# Shaping a minibinder for a KTSC domain protein

Our target is a KTSC domain-containing protein from Solirubrobacter, or possibly one domain of it. The site is mostly helical, a patch of nonpolar side chains mixed with polar and charged ones.

Here is the target: MKRVEWQPCSSAAIDRYRYRAGALEIVFADSDEYYTFPCSEMLYEEFLVAPSKGRFVNGVLKPHAETLGWTPTPKPL

And here is our starting minibinder, 70 residues long: MKKLSPKDRKRLEILLKYYDVDEGDFEKYYDKFEKLKEELGMPEISIEDAMFLVIRFARAMQRLAELLNQ

Predicted structure:
Amino acid sequence: MKRVEWQPCSSAAIDRYRYRAGALEIVFADSDEYYTFPCSEMLYEEFLVAPSKGRFVNGVLKPHAETLGWTPTPKPL
Amino acid sequence: MKKLSPKDRKRLEILLKYYDVDEGDFEKYYDKFEKLKEELGMPEISIEDAMFLVIRFARAMQRLAELLNQ
């Protein structure tokens, strides 16, 4: 079944997230879709402790994906 | 300390900016970290993970110095 469950988030920008297989999946607030970001375990640990997870996504995760030639595409829940 | 691909250099710039870490400090700690890895026979890790460890360390060292000087 599902071994990795969605984690609720108290961020105004992020509803929930889930980490698996070197990727961080994020459902933003008021959305039926999720985005996938390439994300090492160490980068995920930084996301977990970030004072503002929304700022971490915009300042770190999105630029990081760009350096890999990755364009996150939303997928339906 | 200099053999970063253009991609890795851009990644480093992202992290230094986000964490407000001086590049000179990062380079100094990174060089020492690489020497220590070699001396201890530590397994190789990705350049991305090494950057994170060194940035975490640089931030921690700054905080520790502040506490010790109070």

Every structure and binding effect you will meet comes from a computer model, and none is measured.

At the outset, binder helix 1 lies along the target from Phe56 to Thr67, with its Tyr19 reaching target Glu46. Binder helix 3 covers target Met42, Leu43 and Glu46. Each round mutates the best design so far, which we'll call the reference.

## Round 1: E48L/L53A

We begin in helix 3 with E48L/L53A, which underperforms the starting design by a wide margin in silico. Binder Glu48 only grazes target Ser40, Leu43 and His64, while binder Leu53 rests on target Met42. The variant has no reliable pose, so we can't read its contacts. Alanine may leave Met42 less covered, but removing the acid could matter too.

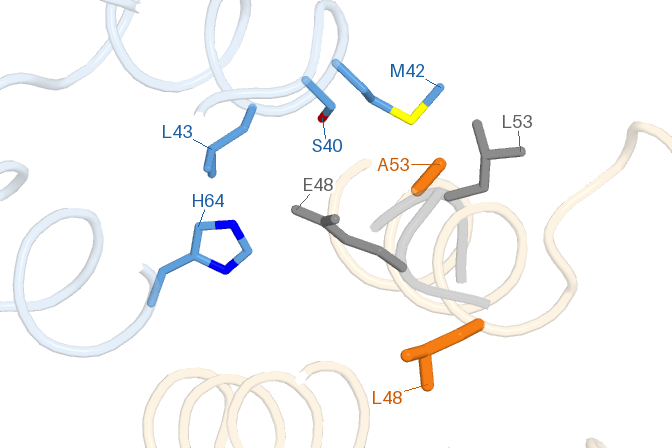
E48L/L53A laid onto the starting pose, with old side chains gray, new ones orange, and target Ser40, Met42, Leu43 and His64 blue. The close-ups each come from a single predicted structure, whose polar contacts are dashed; the text counts only contacts that most of the models share.

## Round 2: R11F

R11F, in helix 1, greatly outperforms the starting design in silico. Binder Arg11 lies against target His64 and Thr67, and phenylalanine keeps the His64 contact. A flat, uncharged ring plausibly suits the histidine and its nonpolar surroundings better than a flexible cation does. We carry Phe11 forward, and in this new reference binder Glu48 hydrogen-bonds to target His64.

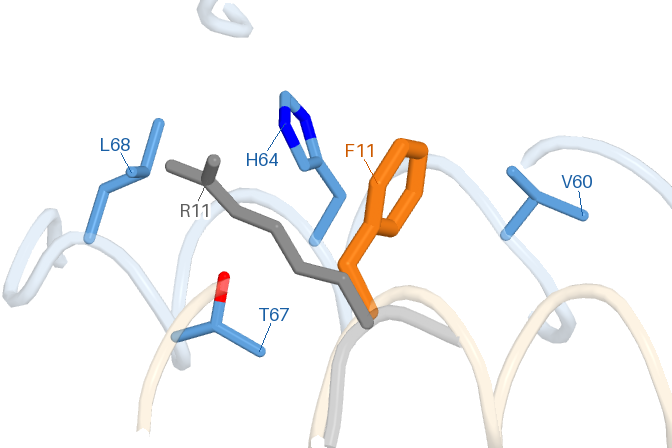
R11F beside target Val60, His64, Thr67 and Leu68.

## Round 3: F11L

With F11L, the design underperforms the reference badly in silico. Binder Phe11 sits against target His64, whereas the leucine variant cannot be placed with confidence. Both side chains are hydrophobic, so the ring's size or flatness seems to count. Phe11 stays.

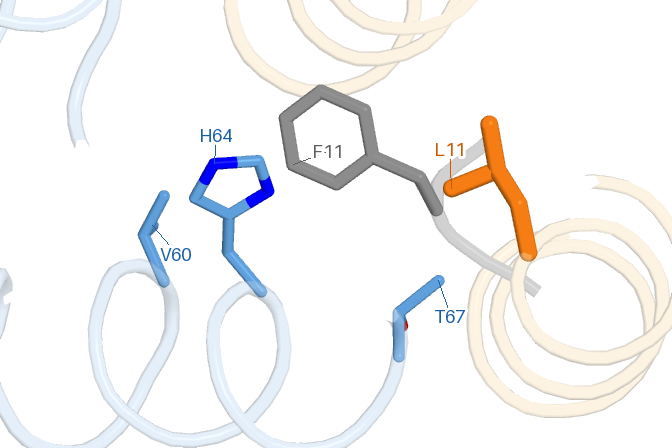
F11L with target Val60, His64 and Thr67.

## Round 4: K7Q/E48F

Next comes K7Q/E48F, and in silico it underperforms heavily. In helix 1, binder Lys7 leans on target Leu68, while glutamine only brushes Thr67 and Leu68. Binder Glu48 gives up its hydrogen bond to target His64, and phenylalanine finds no lasting partner. Both positions lose contact, so either could be responsible.

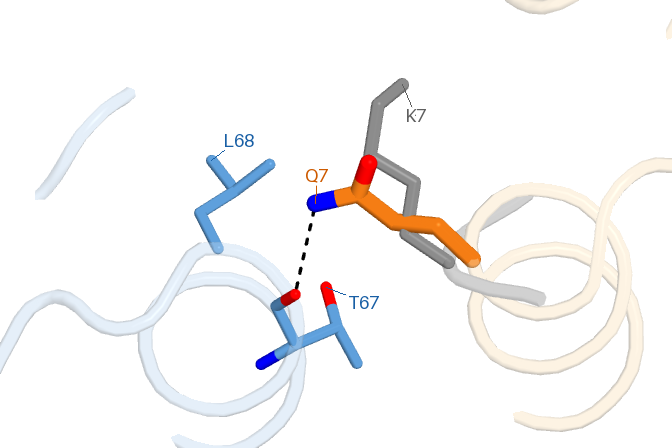
K7Q near target Thr67 and Leu68.

## Round 5: K7M/R56K

The pair K7M/R56K underperforms the reference in silico. Binder Met7 touches target Leu68 as lysine did. In helix 3, Lys56 retains arginine's salt bridge to target Glu46 and also lies against that residue. These contacts don't explain the drop, although arginine's broader charged group may pair better with a carboxylate.

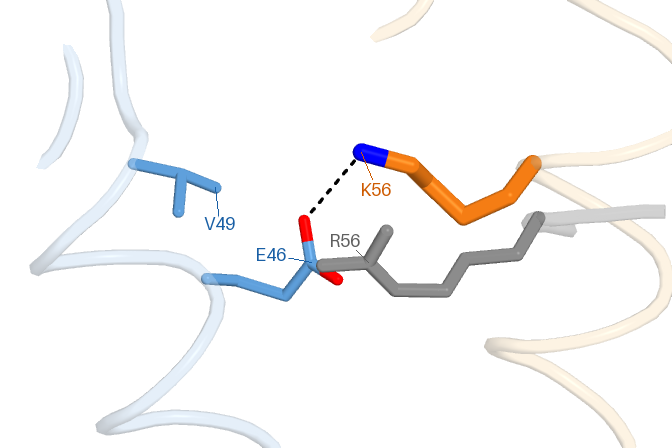
R56K with target Glu46 and Val49.

## Round 6: Y18Q

Y18Q runs about level with the reference in silico. Binder Tyr18, in helix 1, spreads over target Arg55, Phe56, Gly59 and Val60, but glutamine reaches only Val60. Elsewhere, binder Ile14 picks up target Val60, binder Arg56 picks up target Met42, and binder Lys7 replaces Lys10 on target Thr67. Those shifts may offset the missing ring. We keep Tyr18.

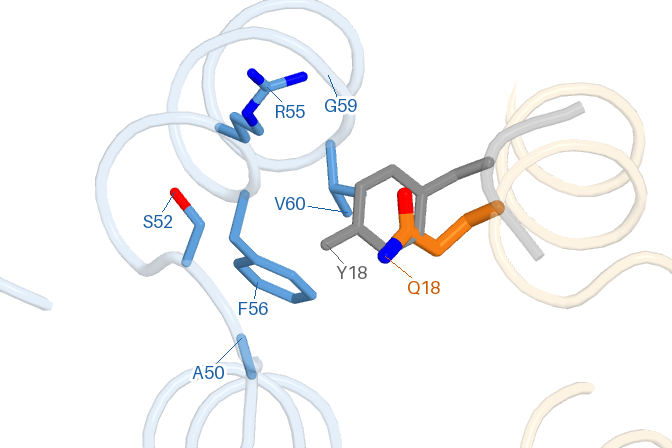
Y18Q facing target Arg55, Phe56, Gly59 and Val60.

## Round 7: E13N

In silico, E13N makes no appreciable difference. Neither glutamate nor asparagine at this helix 1 position holds a contact with the target, which probably explains why the charge is dispensable. The reference stands.

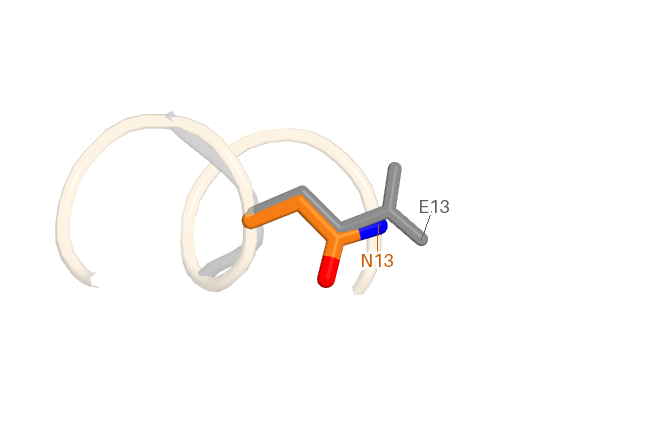
E13N, with no target residue near enough to draw.

## Round 8: K10R

K10R roughly matches the reference in silico. Binder Lys10, in helix 1, rests against target Thr67, and arginine instead donates a hydrogen bond to that residue's backbone. Notice that a new bond need not bring a gain, perhaps because it only replaces one to water. Lys10 remains.

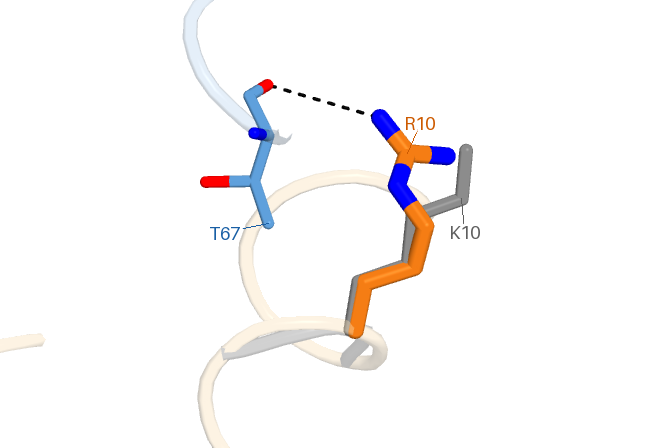
K10R next to target Thr67.

## Round 9: I14V

Shortening a helix 1 side chain with I14V leaves performance about unchanged in silico. Binder Val14 meets target Pro63 just as isoleucine does, and binder Phe11 gains contact with target Val60. Either branched, nonpolar residue appears adequate against the proline ring. We continue with Ile14.

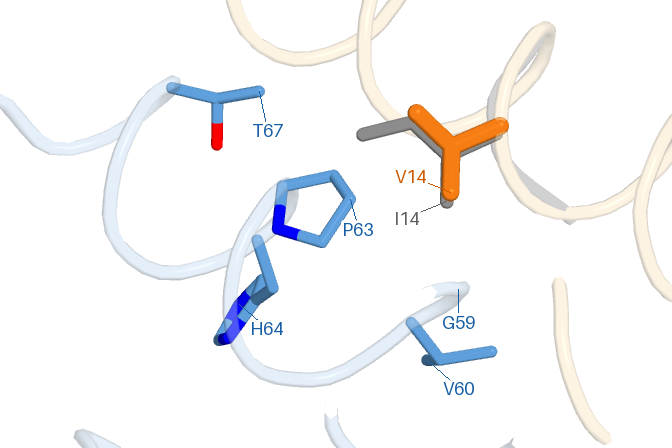
I14V among target Gly59, Val60, Pro63, His64 and Thr67.

## Round 10: F11Y/E48S

Now take F11Y/E48S, which strongly underperforms in silico. Binder Tyr11 still lies against target His64, but binder Ser48 has no stable contact to replace glutamate's hydrogen bond to that histidine. Added packing between binder Arg56 and target Glu46 doesn't rescue it. Serine may be too short, or the tyrosine hydroxyl costly to bury; we can't separate the two.

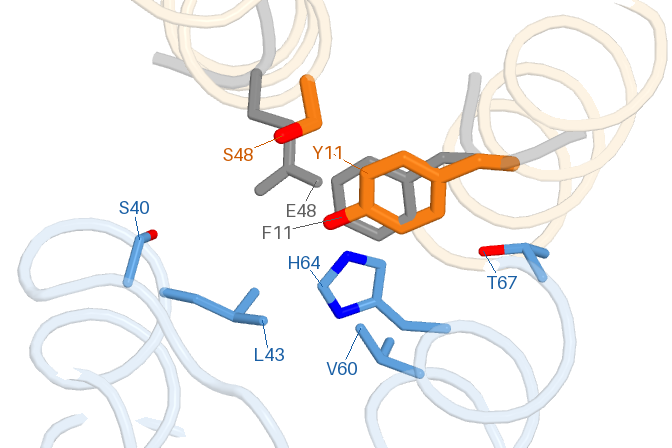
F11Y/E48S around target Ser40, Leu43, Val60, His64 and Thr67.

## Round 11: L15Y/E23K

L15Y/E23K comes out on a par with the reference in silico. In helix 1, Leu15 skims target Val60, whereas the larger tyrosine settles on Leu43 and Val60. Binder position 23, in helix 2, makes no sustained contact with either charge. Binder Phe11 adds target Thr67 and Leu68, but binder Glu48 loses its bond to target His64. Extra packing may balance that loss, which suggests the bond is replaceable. Neither mutation is kept.

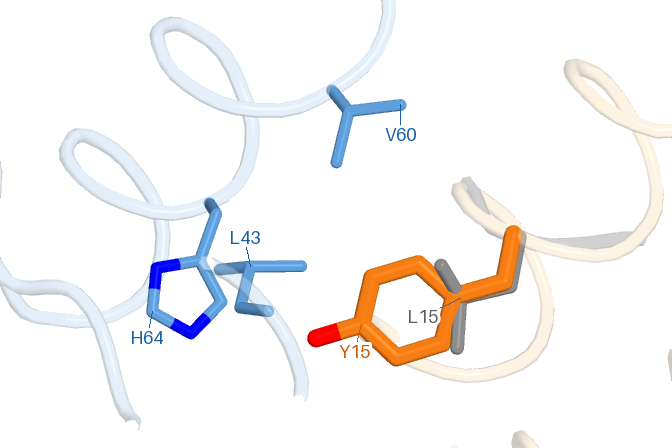
L15Y beside target Leu43, Val60 and His64.

## Round 12: I14S/Y19F

Two helix 1 mutations, I14S/Y19F, together underperform by a long way in silico. Binder Ser14 still touches target Pro63, though with less nonpolar surface than isoleucine. Binder Phe19 lacks the hydroxyl that bonds tyrosine to target Glu46, and it disengages.

The changes spread. Binder Lys7 moves from target Leu68 to Thr67, binder Lys10 leaves Thr67 for a salt bridge with target Glu66, and binder Leu15 gains target Val60. Binder Glu48 also loses its bond to target His64. Either mutation could lie behind the decline.

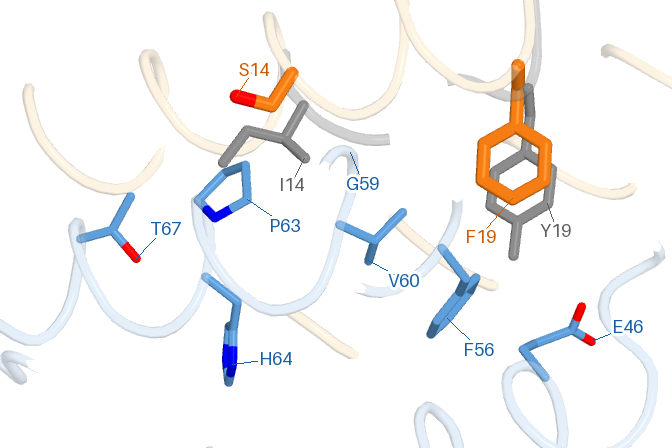
I14S/Y19F with target residues including Glu46, Val60, Pro63 and His64.

## Round 13: E48K/D49S

In silico, E48K/D49S underperforms severely. In the reference, binder Glu48 bonds to target His64 and binder Asp49 lies on target Met42; the variant yields no dependable pose. Removing two neighbouring acids and adding a base may disrupt how this part of helix 3 sits, though neither change is tested alone.

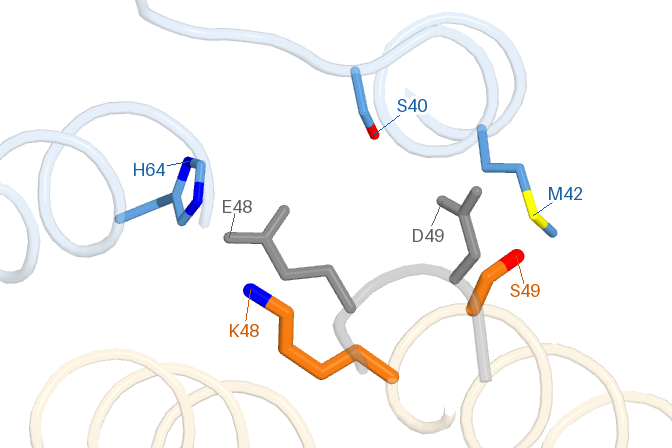
E48K/D49S laid onto the reference pose, near target Ser40, Met42 and His64.

## Round 14: R56E

The charge reversal R56E underperforms in silico. Binder Arg56 forms a salt bridge with target Glu46, and the mutation puts a negative charge beside that same acid. Trading attraction for repulsion is the likely cost. Charge may not be the whole story, since the earlier Lys56 variant also fell behind, albeit with a second mutation.

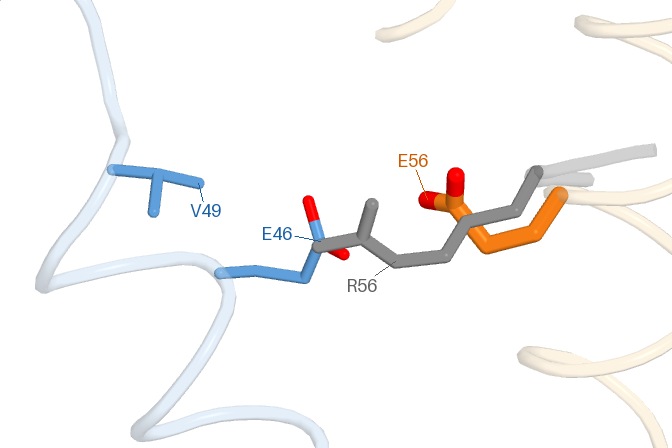
R56E opposite target Glu46 and Val49.

## Round 15: K7N/F52I

With K7N/F52I, the design outperforms the reference in silico. Binder Asn7 gives up lysine's contact with target Leu68 and only grazes Thr67. In helix 3, Ile52 covers target Met42, Leu43 and Glu46, as phenylalanine did.

Now consider the neighbours. Binder Phe11 gains target Leu43, binder Ile14 gains target Val60, and binder Asp49 hydrogen-bonds to target Ser40, in a loop. The smaller isoleucine may let both helices settle closer, but the credit belongs to the pair. Both mutations enter the reference.

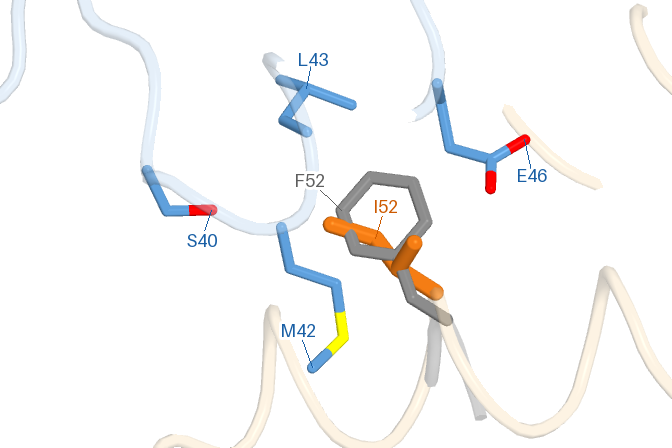
F52I against target Ser40, Met42, Leu43 and Glu46.

## Round 16: Y18D

Y18D sharply underperforms the new reference in silico. Binder Tyr18 spans target Arg55, Phe56, Gly59 and Val60, and aspartate retains only Val60. Remember that glutamine shrank the footprint in the same way and was tolerated, in the previous reference. So the penalty may come from placing a short, charged side chain against a largely nonpolar patch.

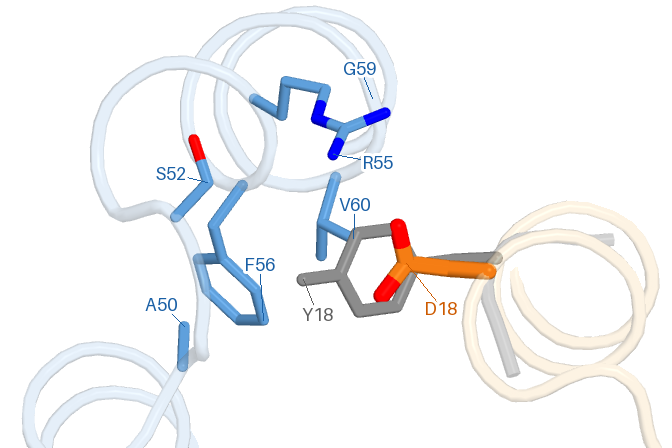
Y18D facing target Arg55, Phe56, Gly59 and Val60.

## Round 17: K10H/F11N

The combination K10H/F11N underperforms by a large margin in silico. Binder His10 preserves lysine's contact with target Thr67. Binder Asn11 hydrogen-bonds to target His64, replacing phenylalanine's packing against Leu43 and His64. Meanwhile binder Ile14 loses target Val60, and binder Arg56 gains a salt bridge to target Glu45. Given round 3, the lost ring is the likelier cause, although His10 may contribute.

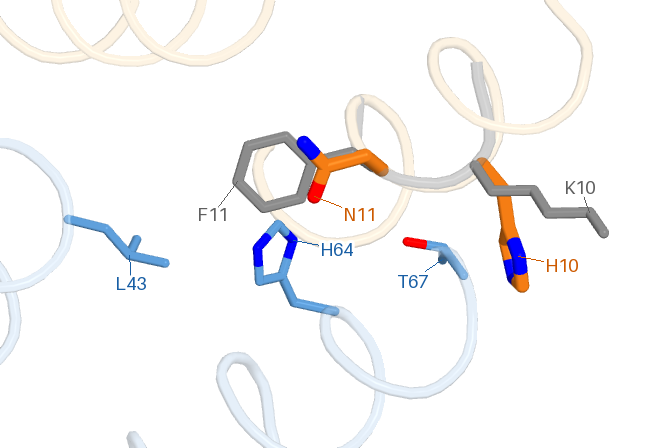
K10H/F11N with target Leu43, His64 and Thr67.

## Round 18: G24K/E38K

G24K/E38K essentially ties with the reference in silico. Both positions belong to binder helix 2, and neither engages the target steadily before or after. Added positive charge there seems to matter little, and we keep neither mutation.

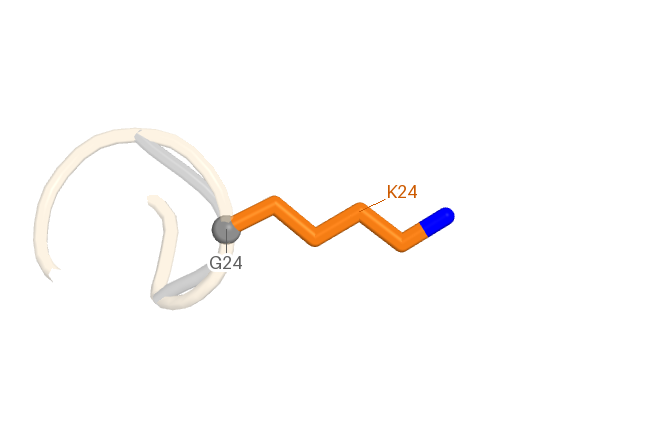
G24K, with no target residue within drawing distance.

## The resulting design: K7N/R11F/F52I

The best design overall is the one from round 15, carrying K7N/R11F/F52I. It far outperforms the starting design in silico, and its interface is predicted with confidence.

Its sequence is: MKKLSPNDRKFLEILLKYYDVDEGDFEKYYDKFEKLKEELGMPEISIEDAMILVIRFARAMQRLAELLNQ

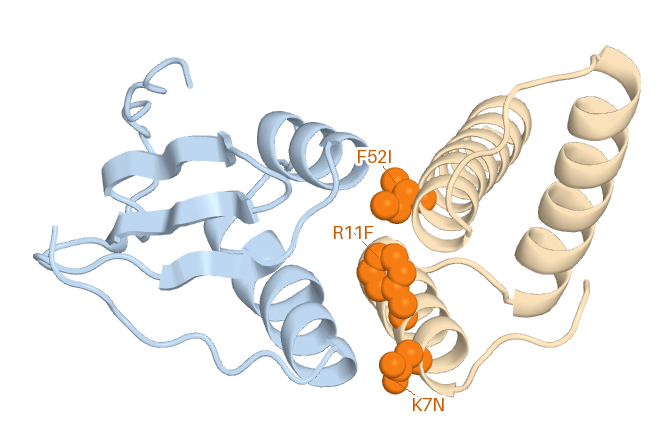
The whole final complex, with the target pale blue, the binder pale orange and the K7N/R11F/F52I side chains as orange spheres.

So what does this target want? Most clearly, the predictions favor phenylalanine at binder position 11, against target Leu43 and His64. Arginine and leucine do far worse there, as do paired mutations that include tyrosine or asparagine. Along the rest of helix 1, they favor lysine or arginine at 10 by target Thr67, isoleucine or valine at 14 on target Pro63, and uncharged tyrosine or glutamine at 18 by target Val60. Binder Tyr19, bonded to target Glu46, looks worth keeping, though it is never changed alone.

On helix 3, the favored arrangement puts binder Glu48 by target His64, binder Asp49 by target Ser40, and nonpolar binder Ile52 and Leu53 over target Met42. That evidence comes from paired mutations, with Ile52 arriving alongside Asn7. Binder Arg56 supplies the positive partner for target Glu46.

The predictions argue against acids at binder positions 18 and 56, against giving up the Glu48 hydrogen bond without compensating packing, and above all against replacing Phe11.